Reading the interface between a minibinder and a GIY-YIG domain

The starting design is a helical minibinder of 73 residues that rests its first and third helices against a GIY-YIG domain-containing protein from Eggerthellaceae. All structures and binding outcomes here are computed, and none has been checked by experiment.

Target sequence: MEQKSHYMYVLECADGSLYTGYAVDVQARLAAHNAGKGAKYTRARLPVSLLAYAEFASKHDAMHAEYVFKQLSRNEKDALLASASHSSFEEALKNILT

Starting design: SDPMLEELINEFLFEVFGAIFNSKDLGKAKEEALARTRRYGEKLSPEHRAQLIRGAEEFIEDDVADLERKRAQ

Structure prediction before any mutation:
Amino acid sequence: MEQKSHYMYVLECADGSLYTGYAVDVQARLAAHNAGKGAKYTRARLPVSLLAYAEFASKHDAMHAEYVFKQLSRNEKDALLASASHSSFEEALKNILT
Amino acid sequence: SDPMLEELINEFLFEVFGAIFNSKDLGKAKEEALARTRRYGEKLSPEHRAQLIRGAEEFIEDDVADLERKRAQ
Repeated sequence: MEQKSHYMYVLECADGSLYTGYAVDVQARLAAHNAGKGAKYTRARLPVSLLAYAEFASKHDAMHAEYVFKQLSRNEKDALLASASHSSFEEALKNILT
Repeated sequence: SDPMLEELINEFLFEVFGAIFNSKDLGKAKEEALARTRRYGEKLSPEHRAQLIRGAEEFIEDDVADLERKRAQ
């Protein structure tokens, strides 16, 4: 019985930069960012748009994925983000975690 | 409730995750993470501190337990 979903997600900011974070509800978090209720980084770079997200079984696993993604070069991030769908991004990201 | 606080707490927990993940001594890392959480919580209202503590201690325990299991294999 699944009580809660855990996501890492990636935003594109207005200046073209990327922001990576954690959420239990990605759409609600995106709305919070665009309402100026998110991180200091994104508040300075609004509006933001959702590029991708991936679902994990725990907050720990989602933050591990966030950690690994943040350490990638911009070119490596762009390669993962070029996936055609969120499920393709999730699969690609999980492959580099193992 | 407060989306800005939620983001700040998640950013804090992400820093804690990184410290534990990179530690060679998980017992010490756990103790330090719990102490960091208490110090961070001292800067919050009582309501926000309770929200932080409830989530952070469980996260730290789960994080350390998972890494202990993985490193033993």

Near the start of helix 1, binder Glu6 and Glu7 pair with target Arg29. Farther along, binder Leu13, Phe14, Phe17 and Phe21 lie against a target helix bearing Met63, His64 and Tyr67. Helix 3 meets the beginning of that target helix, around Lys59 and His60. Each trial is compared with the reference, the best design so far, which at first is the starting design.

1. Binder Phe14 lies against target Glu66, Tyr67 and Lys70. What does F14W do? The substitution is predicted to impair binding. Tryptophan touches the same residues, so the contacts do not explain the loss, though its double ring may fit the site less comfortably.

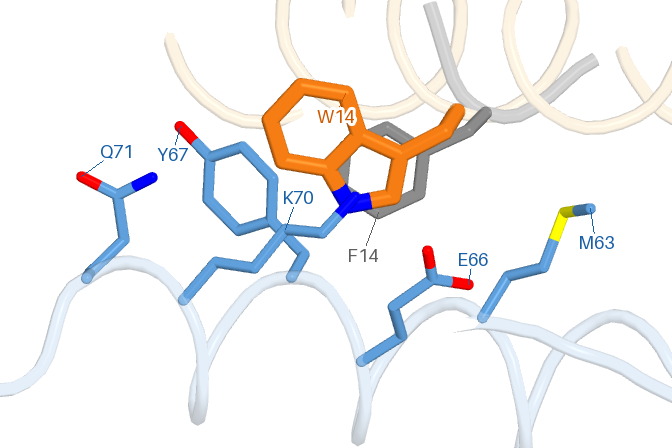
F14W beside target Glu66, Tyr67 and Lys70, with the old side chain in gray, the new one in orange and target residues in blue. In every panel, a dashed line is a polar contact in that particular model; a bond that most other predictions lack is treated as absent in the text.

2. How does F14Y fare at the same site? Predicted binding is essentially unchanged, and the reference keeps Phe14. Tyrosine also meets target Glu66, Tyr67 and Lys70, which suggests that a six-membered ring suits this surface with or without a hydroxyl.

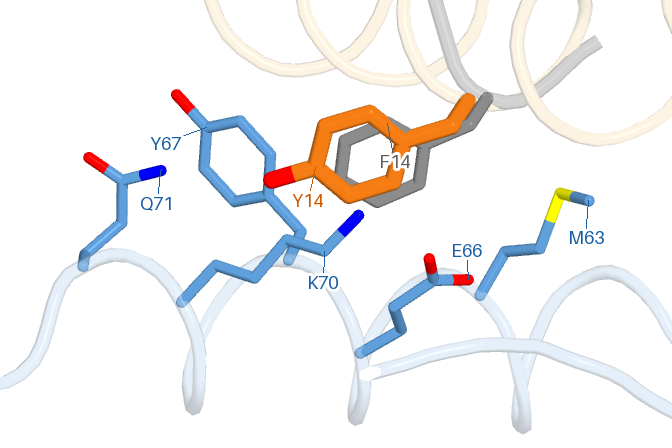
F14Y beside target Glu66, Tyr67 and Lys70.

3. Binder Pro3 touches target Lys37 and hydrogen-bonds through its backbone to target Arg29. What follows from P3Q? It is predicted to leave binding about the same and is not kept. Gln3 only grazes target Arg29 and Ala32. Binder Met4 loses target Lys37 and binder Glu7 loses target Ala39, while binder Phe14 gains target Met63. The contacts at this tip of the helix may count for little, or the gain may offset them.

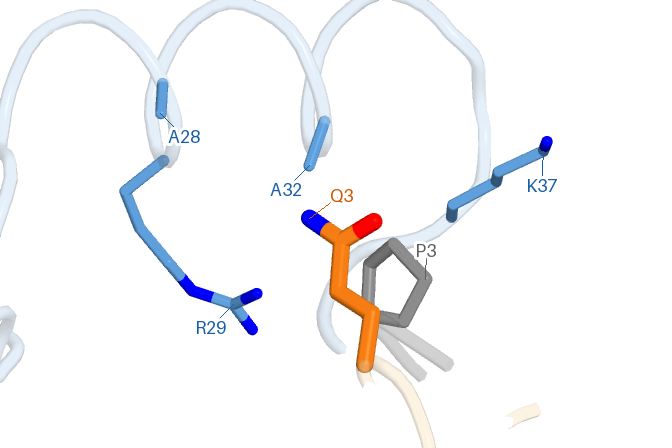
P3Q near target Arg29, Ala32 and Lys37.

4. Binder Met4 rests on target Lys37, with a hydrogen bond between their backbones, and binder Leu13 touches target Met63. What happens with M4Y and L13R? The pair is predicted to impair binding severely, and the variant has no reliable placement on the target. Putting charged arginine against nonpolar methionine is a plausible cause, but the effects of the two substitutions cannot be separated.

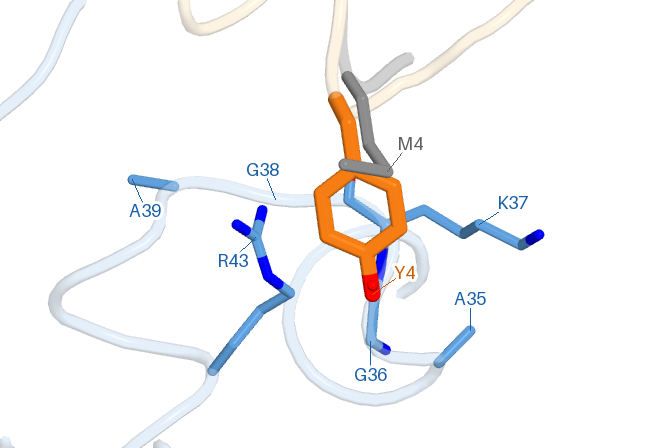
M4Y, overlaid on the reference pose, near target Gly36, Lys37 and Gly38.

5. Binder Asn10 touches target Tyr22 and hydrogen-bonds to target Lys59, while binder Phe59 lies against target Lys59 and Met63. What do N10V and F59E do together? They are predicted to impair binding greatly. The bound arrangement is too uncertain to yield contacts. Glutamate may be a poor replacement for a ring covering methionine, although valine also gives up a hydrogen-bonding group.

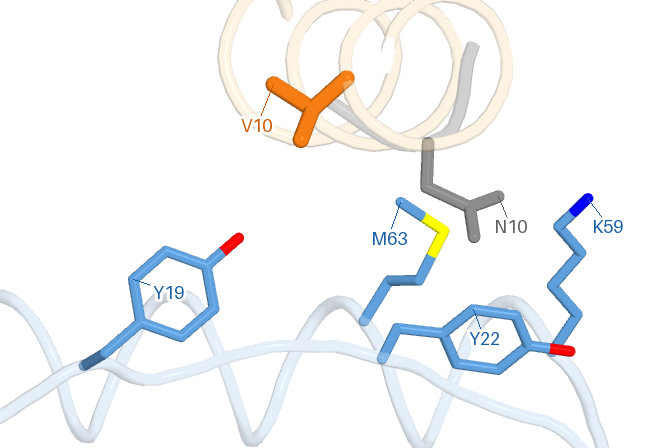
N10V near target Tyr19, Tyr22 and Lys59.

6. Binder Glu7 forms a salt bridge with target Arg29, hydrogen-bonds to target Tyr19 and touches the target loop at Gly38 and Ala39. Binder Asp66 hydrogen-bonds to target His60, close to the like charge of target Asp61. What comes of E7K with D66E? Binding is predicted to be strongly impaired. Lys7 brings a positive charge to target Arg29, and binder Pro3 and Met4 lose their backbone hydrogen bonds. Binder Glu66 still touches His60 and stays near Asp61, but makes no hydrogen bond. Repulsion at position 7 probably contributes, though either substitution could be costly.

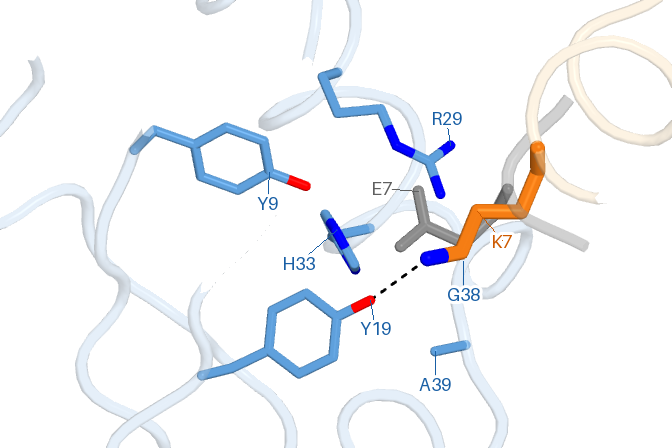
E7K among target Tyr19, Arg29, Gly38 and Ala39.

7. Binder Glu6 forms a salt bridge with target Arg29, and binder Glu11 hydrogen-bonds to target Tyr19. How do E6K and E11F fare? This combination is predicted to impair binding sharply, and no dependable complex emerges. Lysine would be expected to repel Arg29, and phenylalanine cannot keep the bond to Tyr19, so either or both may be responsible.

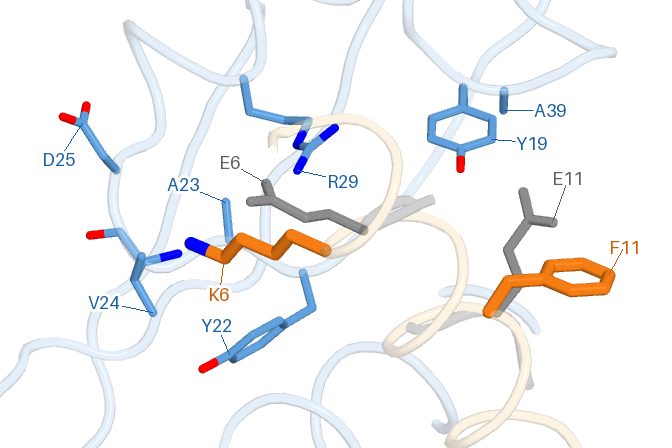
E6K and E11F, overlaid on the reference pose, near target Tyr19, Tyr22 and Arg29.

8. Binder Gly18 makes only glancing contact with target Tyr67. What does G18V do? It is predicted to improve binding, and this variant becomes the reference. Val18 sits against Tyr67, and binder Phe14 now also reaches target Met63. Valine probably fills space that glycine leaves open, extending the nonpolar face of helix 1.

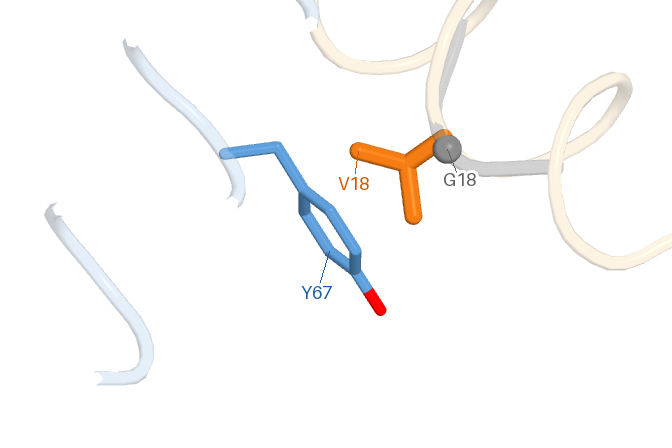
G18V beside target Tyr67.

9. Binder Glu7 still engages target Tyr19, Arg29 and Ala39, while binder Gly55 on helix 3 has no lasting target contact. What is the effect of E7Q with G55E? Together they are predicted to improve binding, and both enter the reference. Gln7 hydrogen-bonds to target Tyr19 and Arg29 and lies against Gly38 and Ala39 in the target loop. Glu55 just brushes target Lys59, which loses its hydrogen bond to binder Asn10. A neutral amide seems adequate at position 7, and glutamate may steady helix 3 better than glycine, but neither can be credited alone.

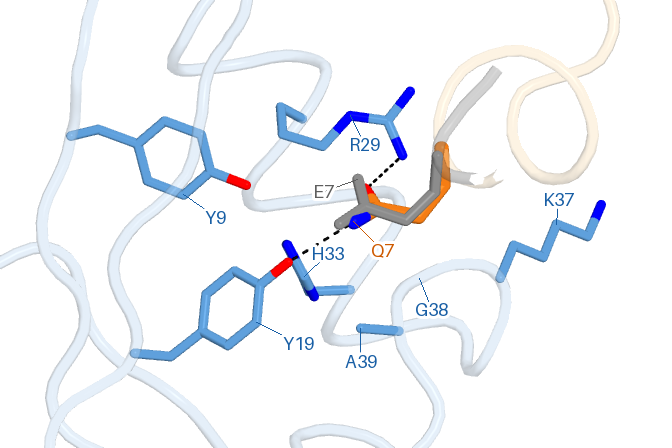
E7Q among target Tyr19, Arg29, Gly38 and Ala39.

10. Binder Asn10 now simply rests on target Tyr22. What does N10F bring? The prediction shows no appreciable change in binding, so Asn10 stays. Phe10 also rests on Tyr22, and binder Gln7 adds packing against target Arg29. The extra nonpolar surface apparently offers little here.

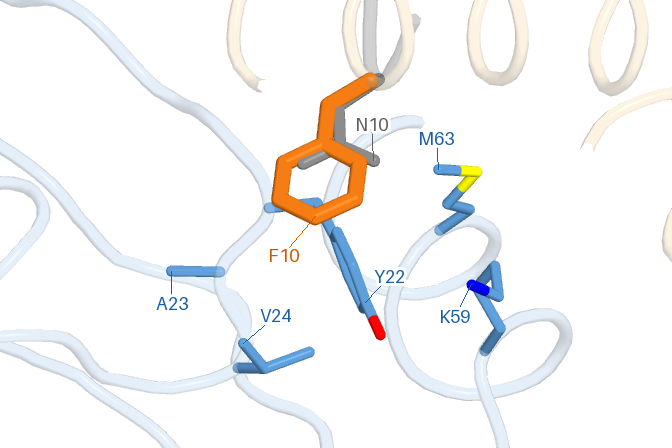
N10F near target Tyr22, Lys59 and Met63.

11. Binder Gln7 hydrogen-bonds to target Tyr19 and Arg29, and binder Phe14 lies among target Met63, Glu66, Tyr67 and Lys70. What happens with Q7R and F14L? They are predicted to impair binding heavily. Arg7 bonds to the backbone of target Gly38 but sits near the positive target residues Arg29 and Arg43, and binder Glu6 loses its salt bridge. Leu14 scarcely reaches the ring's former partners. Repulsion and looser packing probably outweigh the contacts gained by binder Asn10 and Asp63.

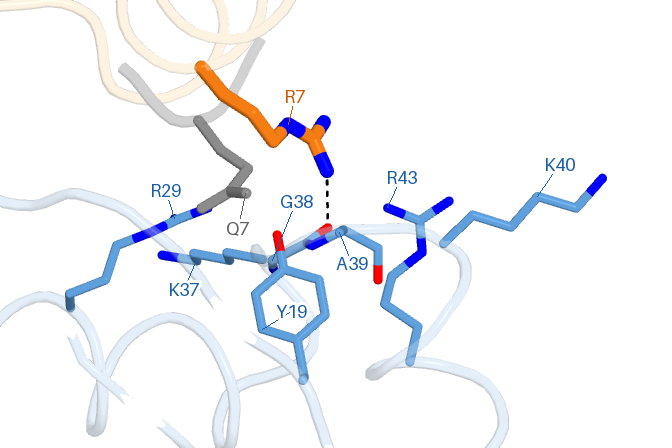
Q7R near target Arg29, Gly38 and Arg43.

12. With binder Phe14 in that same site and binder Asn22 lightly touching target Tyr67, what do F14D and N22Y do? Predicted binding is greatly impaired, and the binder cannot be placed with confidence. Exchanging a well-packed ring for a small acid near target Glu66 is a likely cause, though binder Tyr22 may add to the loss.

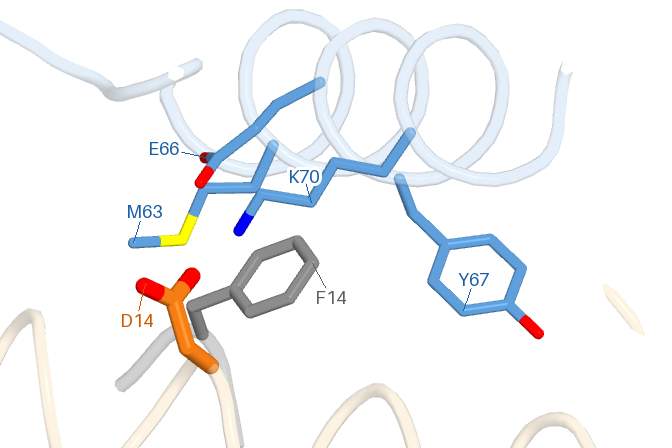
F14D beside target Met63, Glu66, Tyr67 and Lys70.

13. Binder Met4 touches target Lys37, while binder Arg39 on helix 2 has no regular partner on the target. How do M4E and R39E fare? Binding is predicted to stay about level, and neither is kept. Glu4 still touches Lys37, Glu39 remains outside the interface, and binder Glu11 loses its bond to target Tyr19. The contact with Lys37 does not seem to require methionine.

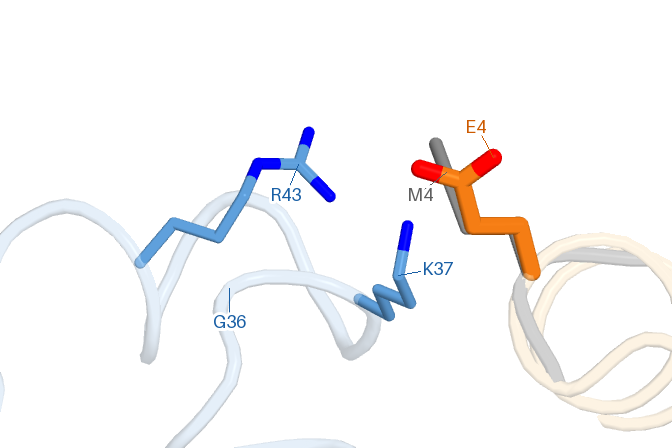
M4E near target Gly36, Lys37 and Arg43.

14. Binder Gln7 links target Tyr19 and Arg29, and binder Phe21 lies on target His64 and Tyr67. What follows from Q7D with F21Y? The pair is predicted to impair binding. Tyr21 keeps the ring's contacts, but Asp7 hardly reaches Arg29, and Tyr19 loses its bonds to binder positions 7 and 11. Aspartate may be too short to do what glutamate and glutamine do, although a cost from Tyr21 is not excluded.

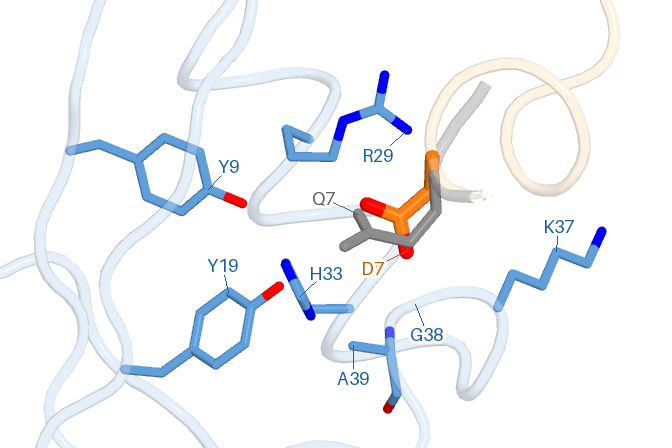
Q7D among target Tyr19, Arg29, Gly38 and Ala39.

15. Binder Phe59 sits against target Lys59 and Met63. What does F59W do? This single substitution is predicted to impair binding severely. Trp59 keeps the same partners, but binder Leu13 loses contact with Met63. The larger ring may crowd the place where helices 1 and 3 meet the target, though the contacts alone hardly explain so large a loss.

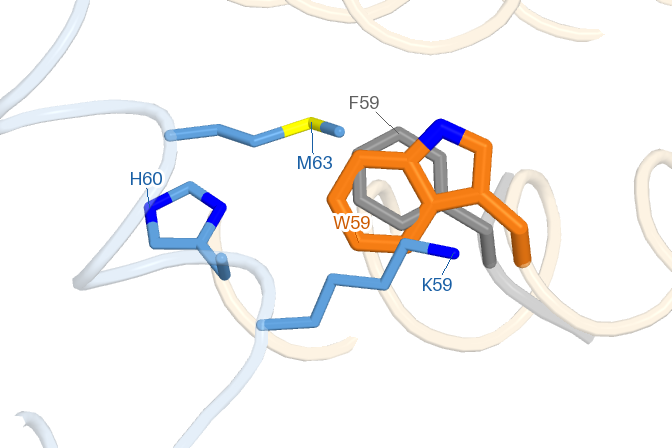
F59W beside target Lys59, His60 and Met63.

16. Binder Gln51 has no persistent target contact, and binder Asp63 hydrogen-bonds to target His60. What comes of Q51K with D63L? The two are predicted to improve binding and are carried into the reference. Leu63 packs against His60, while Lys51 stays out of contact. Binder Glu11 loses its bond to target Tyr19, and binder Phe17 no longer touches His60. Nonpolar cover for the histidine ring is the more direct explanation, but an indirect effect of Lys51 is possible.

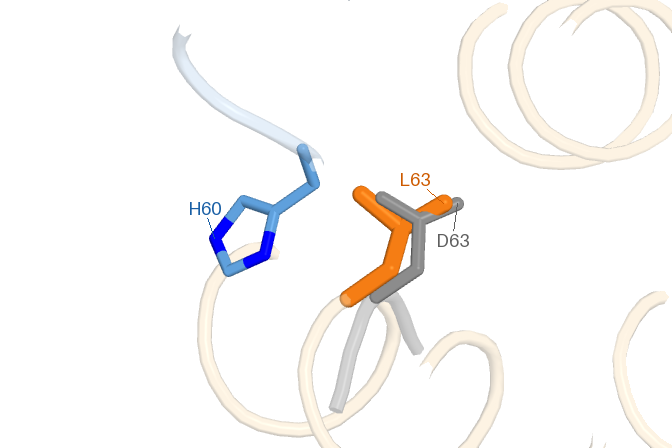
D63L beside target His60.

17. Binder Phe14 packs among target Met63, Glu66, Tyr67 and Lys70, and the binder's own Lys70 grazes target Asp61. What is the effect of F14D with K70T? They are predicted to impair binding, so the reference stands. Asp14 keeps packing only with Met63 and puts its negative charge near Glu66. Thr70 has no stable contact, and binder Asn22 loses a hydrogen bond to target Tyr67. Lost ring packing and repulsion at position 14 would fit both this result and trial 12, though neither tests aspartate alone.

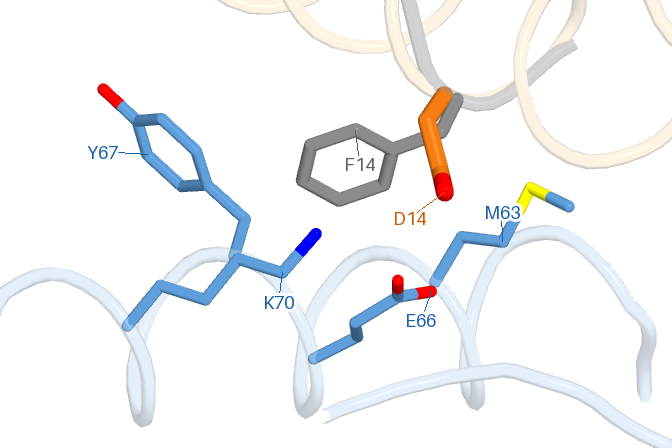
F14D near target Met63, Glu66, Tyr67 and Lys70.

The best design comes from trial 16 and carries E7Q, G18V, Q51K, G55E and D63L. Together these are predicted to improve binding greatly over the start. Its interface is modelled with confidence and includes a salt bridge between binder Glu55 and target Lys59.

Final design: SDPMLEQLINEFLFEVFVAIFNSKDLGKAKEEALARTRRYGEKLSPEHRAKLIREAEEFIEDLVADLERKRAQ

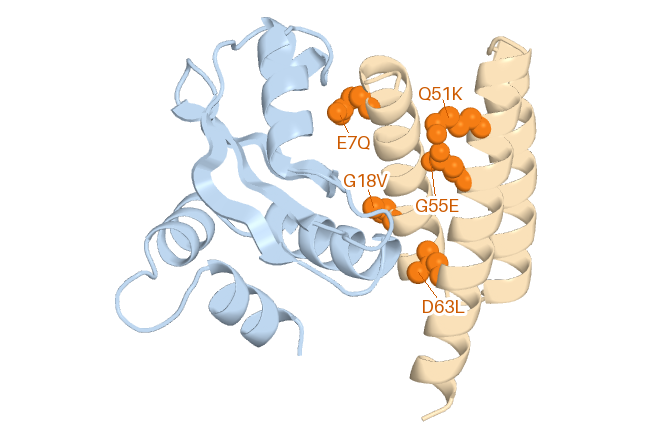
The whole final complex, with the target in pale blue, the binder in pale orange and side chains that differ from the start as orange spheres.

The predictions favor a binder that covers target Met63, His64 and Tyr67 with a nonpolar face, here Leu13, Phe14, Phe17, Val18 and Phe21. Position 14 does best with phenylalanine or tyrosine, and position 18 prefers valine to glycine. On helix 3, binder Phe59 continues this face. Leucine at 63 against target His60 and glutamate at 55 near target Lys59 also appear suitable, though each is tested only alongside another substitution.

Around target Tyr19 and Arg29, the predictions favor polar side chains long enough to bond, here glutamate at binder position 6 and glutamine at 7. Binder positions 3, 4 and 10 tolerate some change. The predictions argue against tryptophan at 14 or 59 and, less directly because the evidence comes from paired substitutions, against positive charge at 6, 7 or 13, aspartate at 7, leucine or aspartate at 14, and glutamate at 59.